Researcher: The target is a metallophosphoesterase from Deinococcus, possibly a single domain of it: MRLAVFGDVHGNRFALEAVLEDIRQSAPDAVLNLGDSVWGAADPAGAWALQAEHAPVTVRGNTDERVAGMRPGKERMRSWLLAQLPASVPGTLAVLPTFVDTADGEVRAAHGSPRSPWEDLLLTEEGEHTRPAHFKELRERLGNFTFDSGGRVCIVGHTHHEMLAVVDGVTVVNAGPVSRQKDGLPLAR

The starting binder is a nanobody: QVQLQESGGGLVQAGGSLRLSCAASGTTISSYYMGWYRQAPGKERELVAGISSYGITGYADSVKSRFTISRDNAKNTVYLQMNSLKPEDTAVYYCAAGKGQFAPPDYWGQGTQVTVSS

The predicted pose of the binder on its target:
């Protein structure tokens, strides 16, 4: 199975158009959207319309929760976005899953981590510094997605940092702002 | 004429299990995003579980690890296995078919009642 994975569109219709053309040329079996679909200044309405038209399977990102009204703060930006988006958008984003599974449970995709779009799977903040997560932290954040349960690959975005780790036979990967196709995991862009 | 028919609902005690079925007629479901939605009294309808045409699954936070969606394209049917049921799961459950998550489903079933008693 070949998956195209993109995310962190942040309302950038122009970047999304380029990514969708790359995806069309690669002809993947399925397309995943890791969330953060509209929170940005470029063209939120256009980006929404393209995502609705192409209908990728989508997970909820952390800024999607802000658009949905699930988080306090950033009200001026939220109001500006809502003025440009269909009235249905907050409700649509609120019900997106925080993770999705494919390949008979072998692949899990999430925005930040399977537990939360606000949690980095592969990075841990310590004071003013950020470090790679320890194996114990990775196990905790992966939860029941284990080799013994049939899990093989977990794909995340959020941090915009390409990273890869292997823990207890499970590969965890951050697709970054641009993912290369590798081992049946196609471009995310 | 496309029709979606849910079955398998009923009354169950907390901690119990139910399996919902959604049989489709008038089209094949193989190309559709299929979803189970629920609506409790006084609440808006919410997506509980979804499955893409390629078998990508996703779940609402409230039902993760307890519910499992599956599809059998040969039988033109979608299932929702509901385990460890809680009184909060009490709702009318609807099967739906559409293009994806960002647009309203094209077709809805009539719904089946699930009631979880404490």
């Amino acid at each position: 199975m070949r998956l195209a994975v993109f995310g962190d569109v942040h309302g950038n219709r122009f970047a999304l158009e380029a990514v969708l053309e790359d995806i069309r040329q690669s002809a993947p079996d399925a397309v995943l959207n890791l969330g953060d679909s509209v929170w940005g200044a470029a063209d939120p309405a256009g980006a929404w319309a393209l995502q609705a038209e192409h209908a990728p399977v989508t997970v909820r990102g952390n800024t999607d929760e802000r658009v949905a009204g699930m988080r306090p703060g950033k009200e001026r930006m939220r109001s500006w976005l809502l003025a440009q988006l269909p009235a249905s958008v907050p409700g649509t984003l609120a019900v997106l899953p925080t993770f999705v599974d494919t390949a008979d449970g072998e692949v899990r995709a999430a925005h930040g981590s399977p537990r939360s779009p606000w949690e980095d799977l592969l990075l841990t903040e310590e004071g003013e510094h950020t470090r790679p997560a320890h194996f114990k932290e990775l196990r905790e954040r992966l939860g029941n997605f284990t080799f013994d349960s049939g899990g093989r690959v977990c794909i995340v975005g959020h941090t915009h940092h390409e990273m890869l780790a292997v823990v207890d036979g499970v590969t965890v990967v951050n697709a970054g702002p641009v993912s290369r196709q590798k081992d049946g995991l196609p471009l995310a862009r | 004429q496309v029709q979606l028919q849910e079955s398998g609902g009923g009354l169950v005690q907390a901690g119990g299990s139910l399996r919902l079925s959604c049989a489709a007629s008038g089209t094949t479901i193989s190309s559709y995003y299929m979803g189970w939605y629920r609506q409790a009294p006084g609440k808006e309808r919410e997506l509980v579980a979804g499955i893409s045409s390629y078998g990508i699954t996703g779940y609402a936070d409230s039902v993760k690890s307890r519910f499992t969606i599956s599809r059998d394209n040969a039988k033109n049917t979608v299932y929702l296995q509901m385990n460890s049921l809680k009184p909060e799961d009490t709702a009318v459950y609807y099967c739906a078919a559409g293009k994806g998550q960002f647009a309203p489903p094209d077709y809805w079933g009539q719904g089946t009642q699930v009631t979880v008693s404490s």

Where do they meet?

Modeller: Every structure and binding outcome here is computed, and none comes from measurement. Numbering runs sequentially along each chain, without an antibody scheme.

In the binder's CDR3, F102 rests against target W48, Q51, A52 and their neighbours, while Q101 hydrogen-bonds to the backbone of target T58. In CDR2, I56 lies on a largely hydrophobic patch of target L32, V57, V100 and T102, and Y54 meets target D29. From the framework, D61 forms a salt bridge with target R60, D61 and K64 hydrogen-bond to target T98, and L47 touches target V95.

Researcher: What does G100Y do in CDR3?

Modeller: It is predicted to destabilize the complex severely. The glycine only grazes target A55, and with tyrosine the binder has no reliable placement. The loop may need glycine's small size or flexibility. The starting design remains the incumbent, the best so far, on which each step builds.

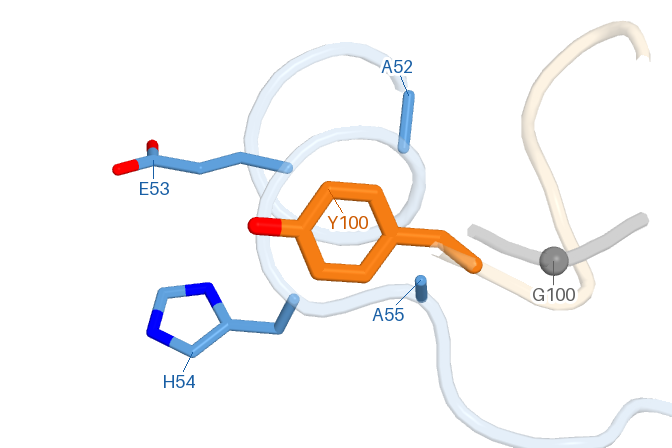
G100Y laid onto the earlier pose near target A52 to A55, with the old residue gray, the new orange and the target blue. The close-ups each come from a single predicted structure, whose polar contacts are dashed; the description keeps to bonds found in a majority of the models.

Researcher: And F102W, in the same loop?

Modeller: That is predicted to strengthen binding greatly, and it becomes the incumbent. Tryptophan keeps the packing against target W48, Q51, A52 and T58, trades S37 and L96 for A55, and hydrogen-bonds to T58 and the P56 backbone. Binder L47 leaves target V95. The site seems to suit a ring with a polar group, which phenylalanine lacks.

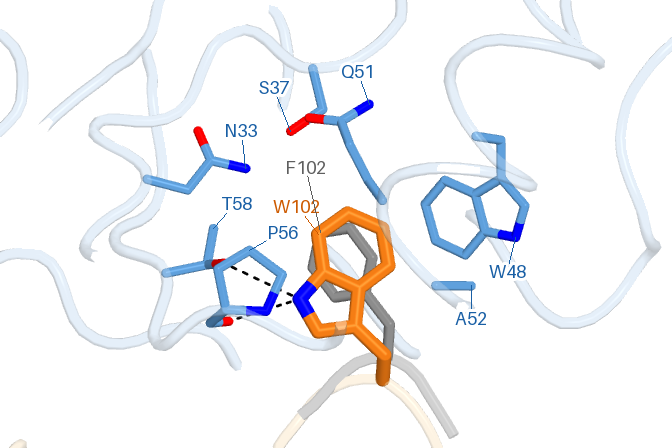
F102W among target W48, Q51, A52, P56 and T58.

Researcher: How does I56V/T57R/W102V fare?

Modeller: It is a far poorer predicted binder. Binder V102 reaches only target W48 and T92, V56 only target P97 and V100, and R57 loses threonine's hydrogen bonds to the target D101 backbone. The binder shifts, breaking the salt bridge and bringing its K64 near the similarly charged target R60. Losing the ring is a plausible cause, but the substitutions cannot be separated.

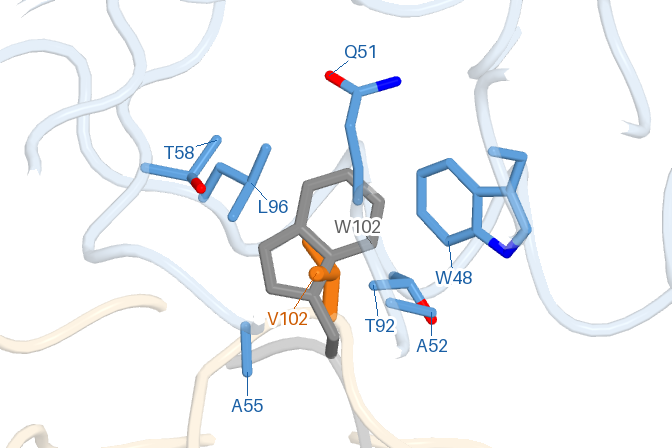
W102V near target W48, T58 and T92.

Researcher: What about Y59W in CDR2?

Modeller: Predicted binding is essentially unchanged, so the incumbent stays. Tyrosine skims target P97 and F99, whereas the larger tryptophan lies against F99 and D101. The added contact brings no evident benefit.

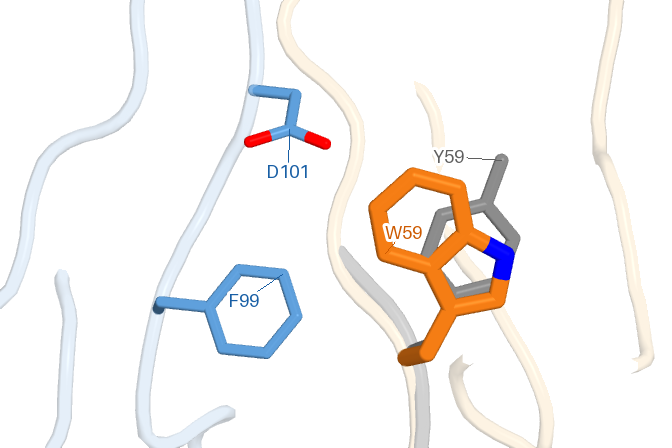
Y59W beside target F99 and D101.

Researcher: And S52G/Y54I/I56M, all in CDR2?

Modeller: Together they are predicted to weaken binding sharply. Binder position 52 loses its faint contact with target V57, position 54 keeps target A30 but loses M1 and D29, and methionine at 56 misses target V100. Thinner packing may be responsible, though no single substitution can be blamed.

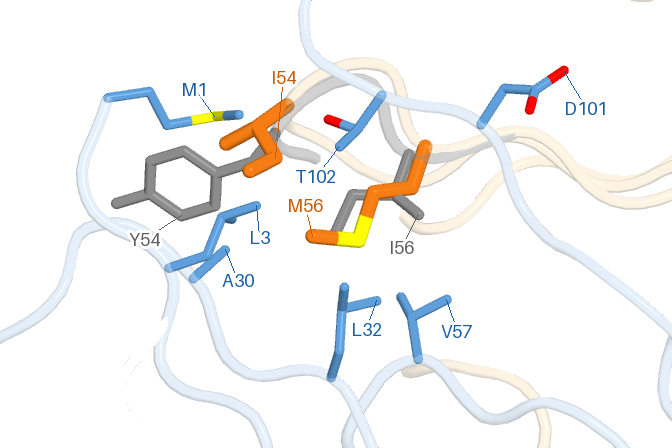
I56M and Y54I with target M1, A30, L32, V57 and T102.

Researcher: What happens with G58V?

Modeller: It is predicted to destabilize the complex. This CDR2 glycine sits lightly against target P97, F99 and V100, while valine presses on P97 alone. A side chain here probably hinders close approach to the target strand.

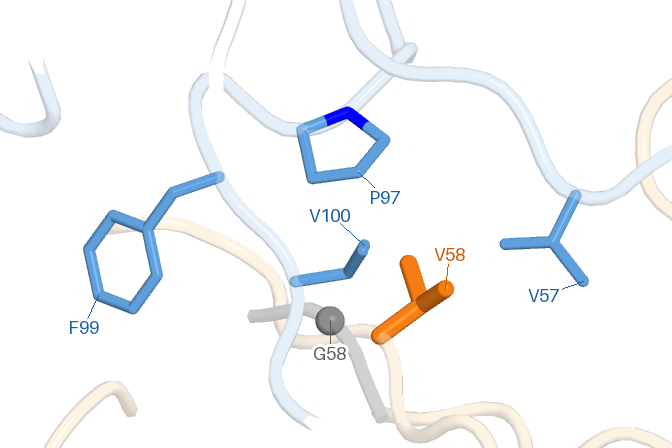
G58V facing target P97, F99 and V100.

Researcher: How about I56W?

Modeller: It gives a poorer predicted binder. Tryptophan retains isoleucine's partners and adds target L3, D101 and V107, and binder G55 gains a backbone hydrogen bond with target A103. Binder Q101 does lose target V57, but the contacts do not readily explain the decline.

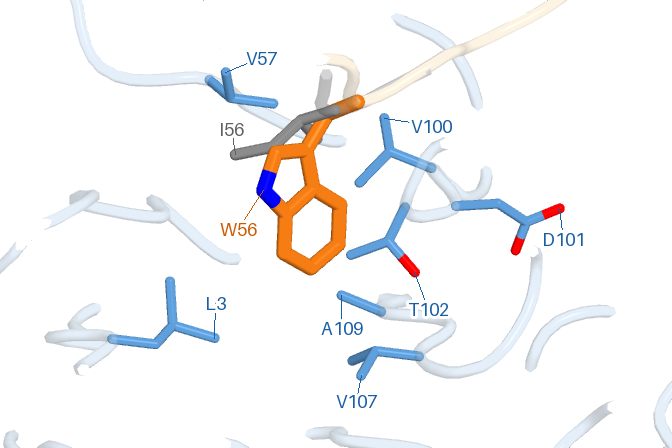
I56W among target L3, V57, V100 and V107.

Researcher: And I56K?

Modeller: Lysine is predicted to weaken binding drastically. No dependable pose remains, so its contacts are unknown. Burying a charge where isoleucine meets target L32, V57 and V100 would likely be costly.

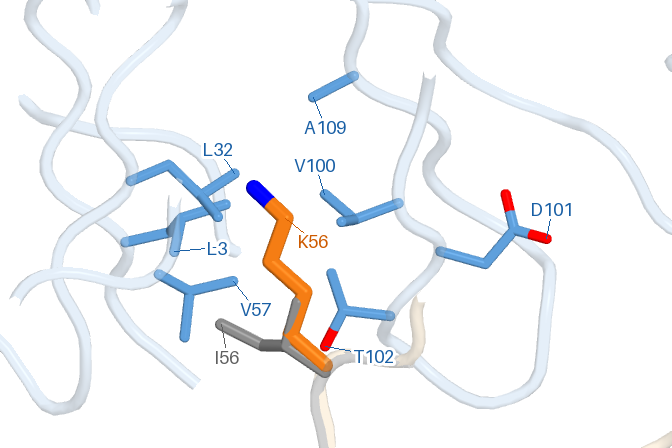
I56K laid onto the earlier pose near target L32, V57 and V100.

Researcher: What does Y54R/Q101Y/W102Y give?

Modeller: A much poorer predicted binder, which cannot be placed with confidence. The step replaces binder Y54, which touches target M1, D29 and A30, along with both CDR3 residues that hydrogen-bond to target T58. Which substitution matters is unresolved.

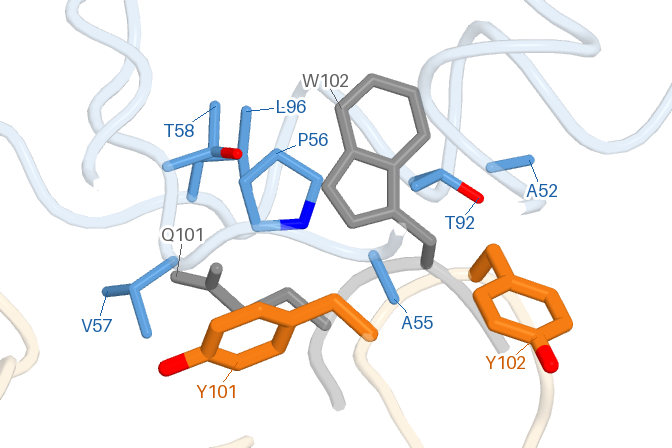
W102Y and Q101Y laid onto the earlier pose near target A52, P56, T58 and L96.

Researcher: What is the effect of G58I?

Modeller: It is predicted to destabilize the complex strongly. Like valine, isoleucine leans on target P97. Now the backbone bond from binder T57 to target D101 also goes, as do the salt bridge and binder Q101's contact with target V57. This suggests that growing bulk at 58 wedges the surfaces apart.

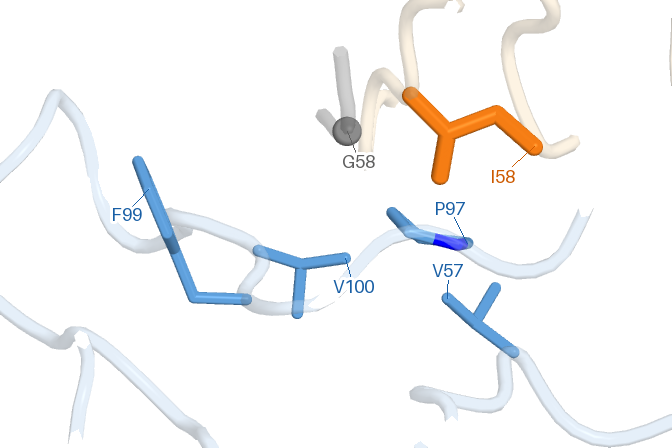
G58I facing target P97, F99 and V100.

Researcher: And I56S?

Modeller: Predicted binding stays about level, and isoleucine is retained. Serine covers less of the patch but keeps target V57 and hydrogen-bonds to target T102. Binder Y54 leaves target D29, touches V57 and bonds to the V31 backbone. These gains may offset the lost hydrophobic packing.

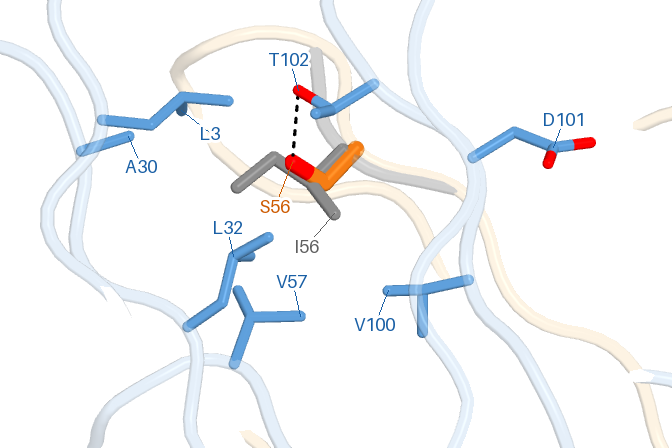
I56S near target L32, V57 and T102.

Researcher: How does Y54L/Q101I/W102F compare?

Modeller: It is predicted to weaken binding greatly, leaving no trustworthy pose. All three new side chains lack hydrogen-bonding groups, so losing the CDR3 bonds to target P56 and T58 is a reasonable, though unisolated, explanation.

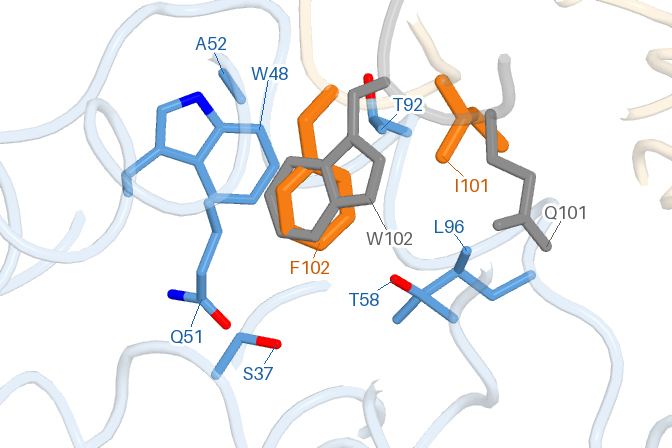
W102F and Q101I with target W48, Q51, T58 and L96.

Researcher: What about Y54E?

Modeller: This substitution is predicted to stabilize the complex, and it joins W102 in the incumbent. Tyrosine touches target M1, D29 and A30, while glutamate keeps only A30. No new salt bridge appears, and the contacts leave the gain unexplained.

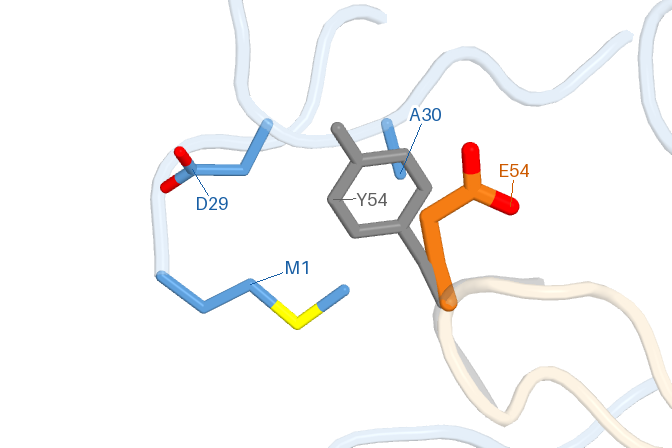
Y54E beside target M1, D29 and A30.

Researcher: And E54L/G58A/W102F?

Modeller: That is a far poorer predicted binder. Leucine still meets target A30, alanine presses on target P97, and phenylalanine forfeits the hydrogen bonds to target P56 and T58. The salt bridge and the bonds to target D101 and T98 vanish too. Earlier single substitutions cast suspicion on both binder positions 58 and 102.

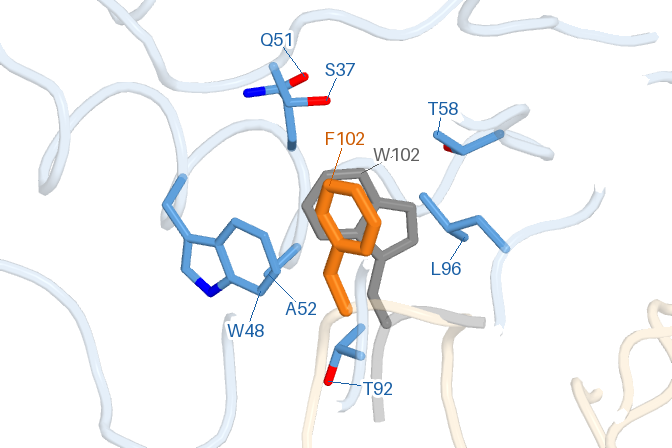
W102F among target S37, W48, Q51, A52 and T58.

Researcher: What does Y59I do?

Modeller: It makes little difference to predicted binding and is not kept. Isoleucine brushes target P97 and drops tyrosine's faint contact with target F99. As with tryptophan, the side chain here seems to matter little.

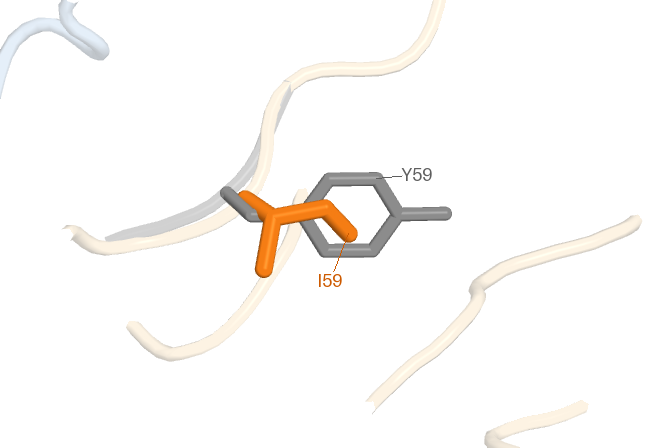
Y59I, with no target residue close enough to be drawn.

Researcher: And I56V alone?

Modeller: It is a comparable predicted binder, so the incumbent stands. Valine reaches the same target L32, V57, V100 and T102, suggesting that isoleucine's extra carbon is dispensable.

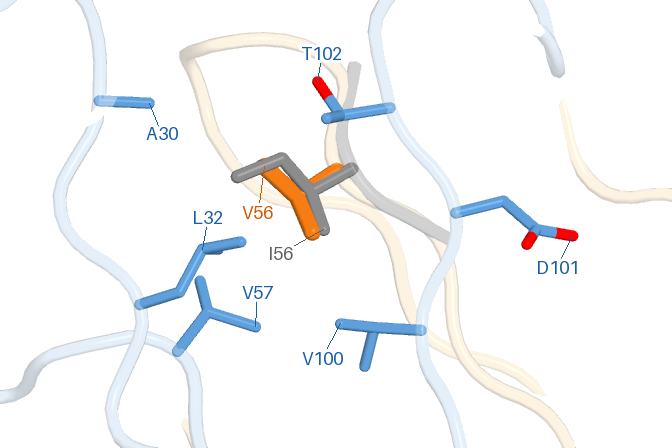
I56V against target L32, V57, V100 and T102.

Researcher: How does T57A/Y59W/W102Y fare?

Modeller: It is predicted to strengthen binding and becomes the incumbent. Binder A57 keeps the backbone bond to target D101, which needs no threonine side chain, and W59 settles against target F99 and D101. Binder Y102 preserves tryptophan's packing and its bond to target T58, and bonds to target N33 instead of the P56 backbone.

Binder G55 also gains a backbone bond with target A103, while binder K64 and Q101 lose target F99 and V57, respectively. The tyrosine hydroxyl may help, but the credit belongs to the combination.

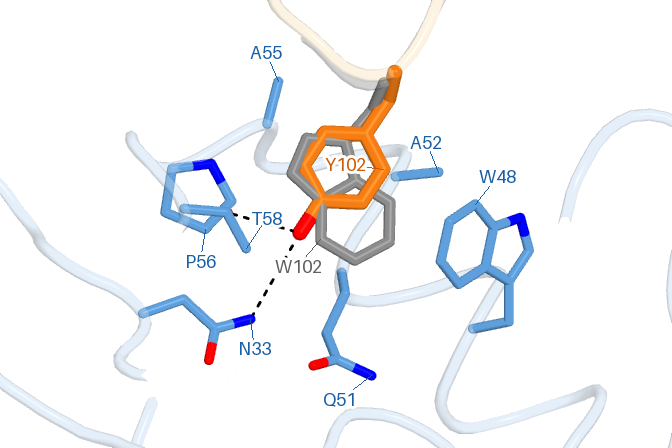
W102Y among target N33, W48, Q51, A52 and T58.

Researcher: What about Q101V in CDR3?

Modeller: It is predicted to destabilize the complex severely and is discarded. Valine still touches target L96 but loses both the packing against target T58 and the hydrogen bond to its backbone, although binder K64 regains target F99. Glutamine's reach and amide both appear useful.

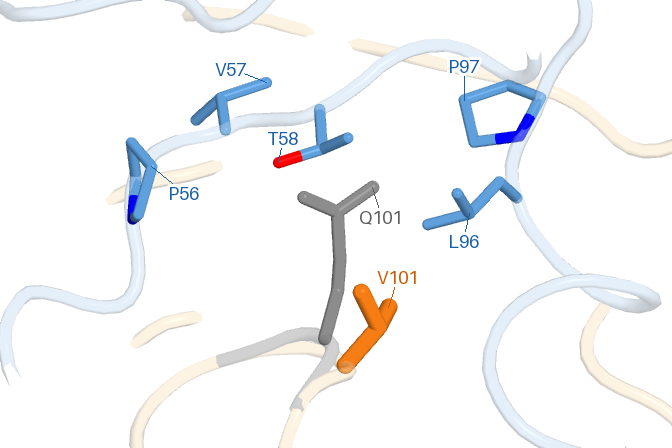
Q101V near target V57, T58 and L96.

Researcher: Which design is best overall?

Modeller: The one carrying Y54E/T57A/Y59W/F102Y, a far better predicted binder than the start, with a confidently modelled interface: QVQLQESGGGLVQAGGSLRLSCAASGTTISSYYMGWYRQAPGKERELVAGISSEGIAGWADSVKSRFTISRDNAKNTVYLQMNSLKPEDTAVYYCAAGKGQYAPPDYWGQGTQVTVSS

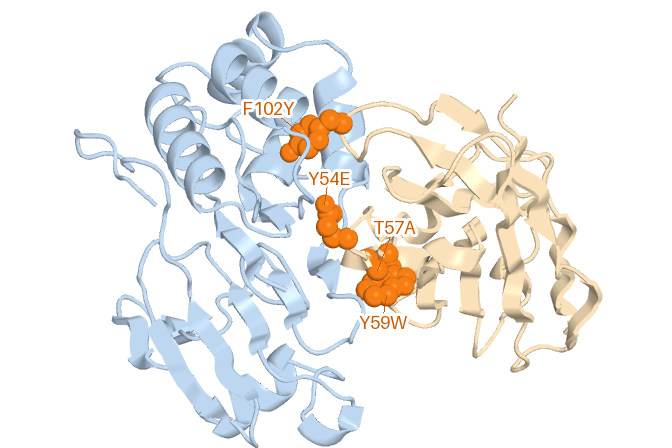
The final complex, with the target pale blue, the binder pale orange and the side chains that differ from the start as orange spheres.

Researcher: What does this target want from a binder?

Modeller: In CDR3, the predictions favor an aromatic side chain that can hydrogen-bond at binder position 102, covering target W48, Q51 and A52 and bonding to T58. Tryptophan does this, as does tyrosine in the best combination. Beside it they favor binder Q101, reaching the target T58 backbone, and glycine over tyrosine at 100.

In CDR2, they favor close backbone pairing, from binder G55 and A57 to target A103 and D101, with glycine at binder 58 apparently leaving room. Binder position 56 suits a modest, uncharged side chain such as isoleucine, valine or serine. Glutamate is preferred to tyrosine at 54, and 59 is permissive. The framework salt bridge from binder D61 to target R60 persists in the best design.

The predictions argue against bulk at binder 58, lysine or tryptophan at 56, and purely hydrophobic replacements at 101 or 102. Extra contact alone does not reliably improve predicted binding.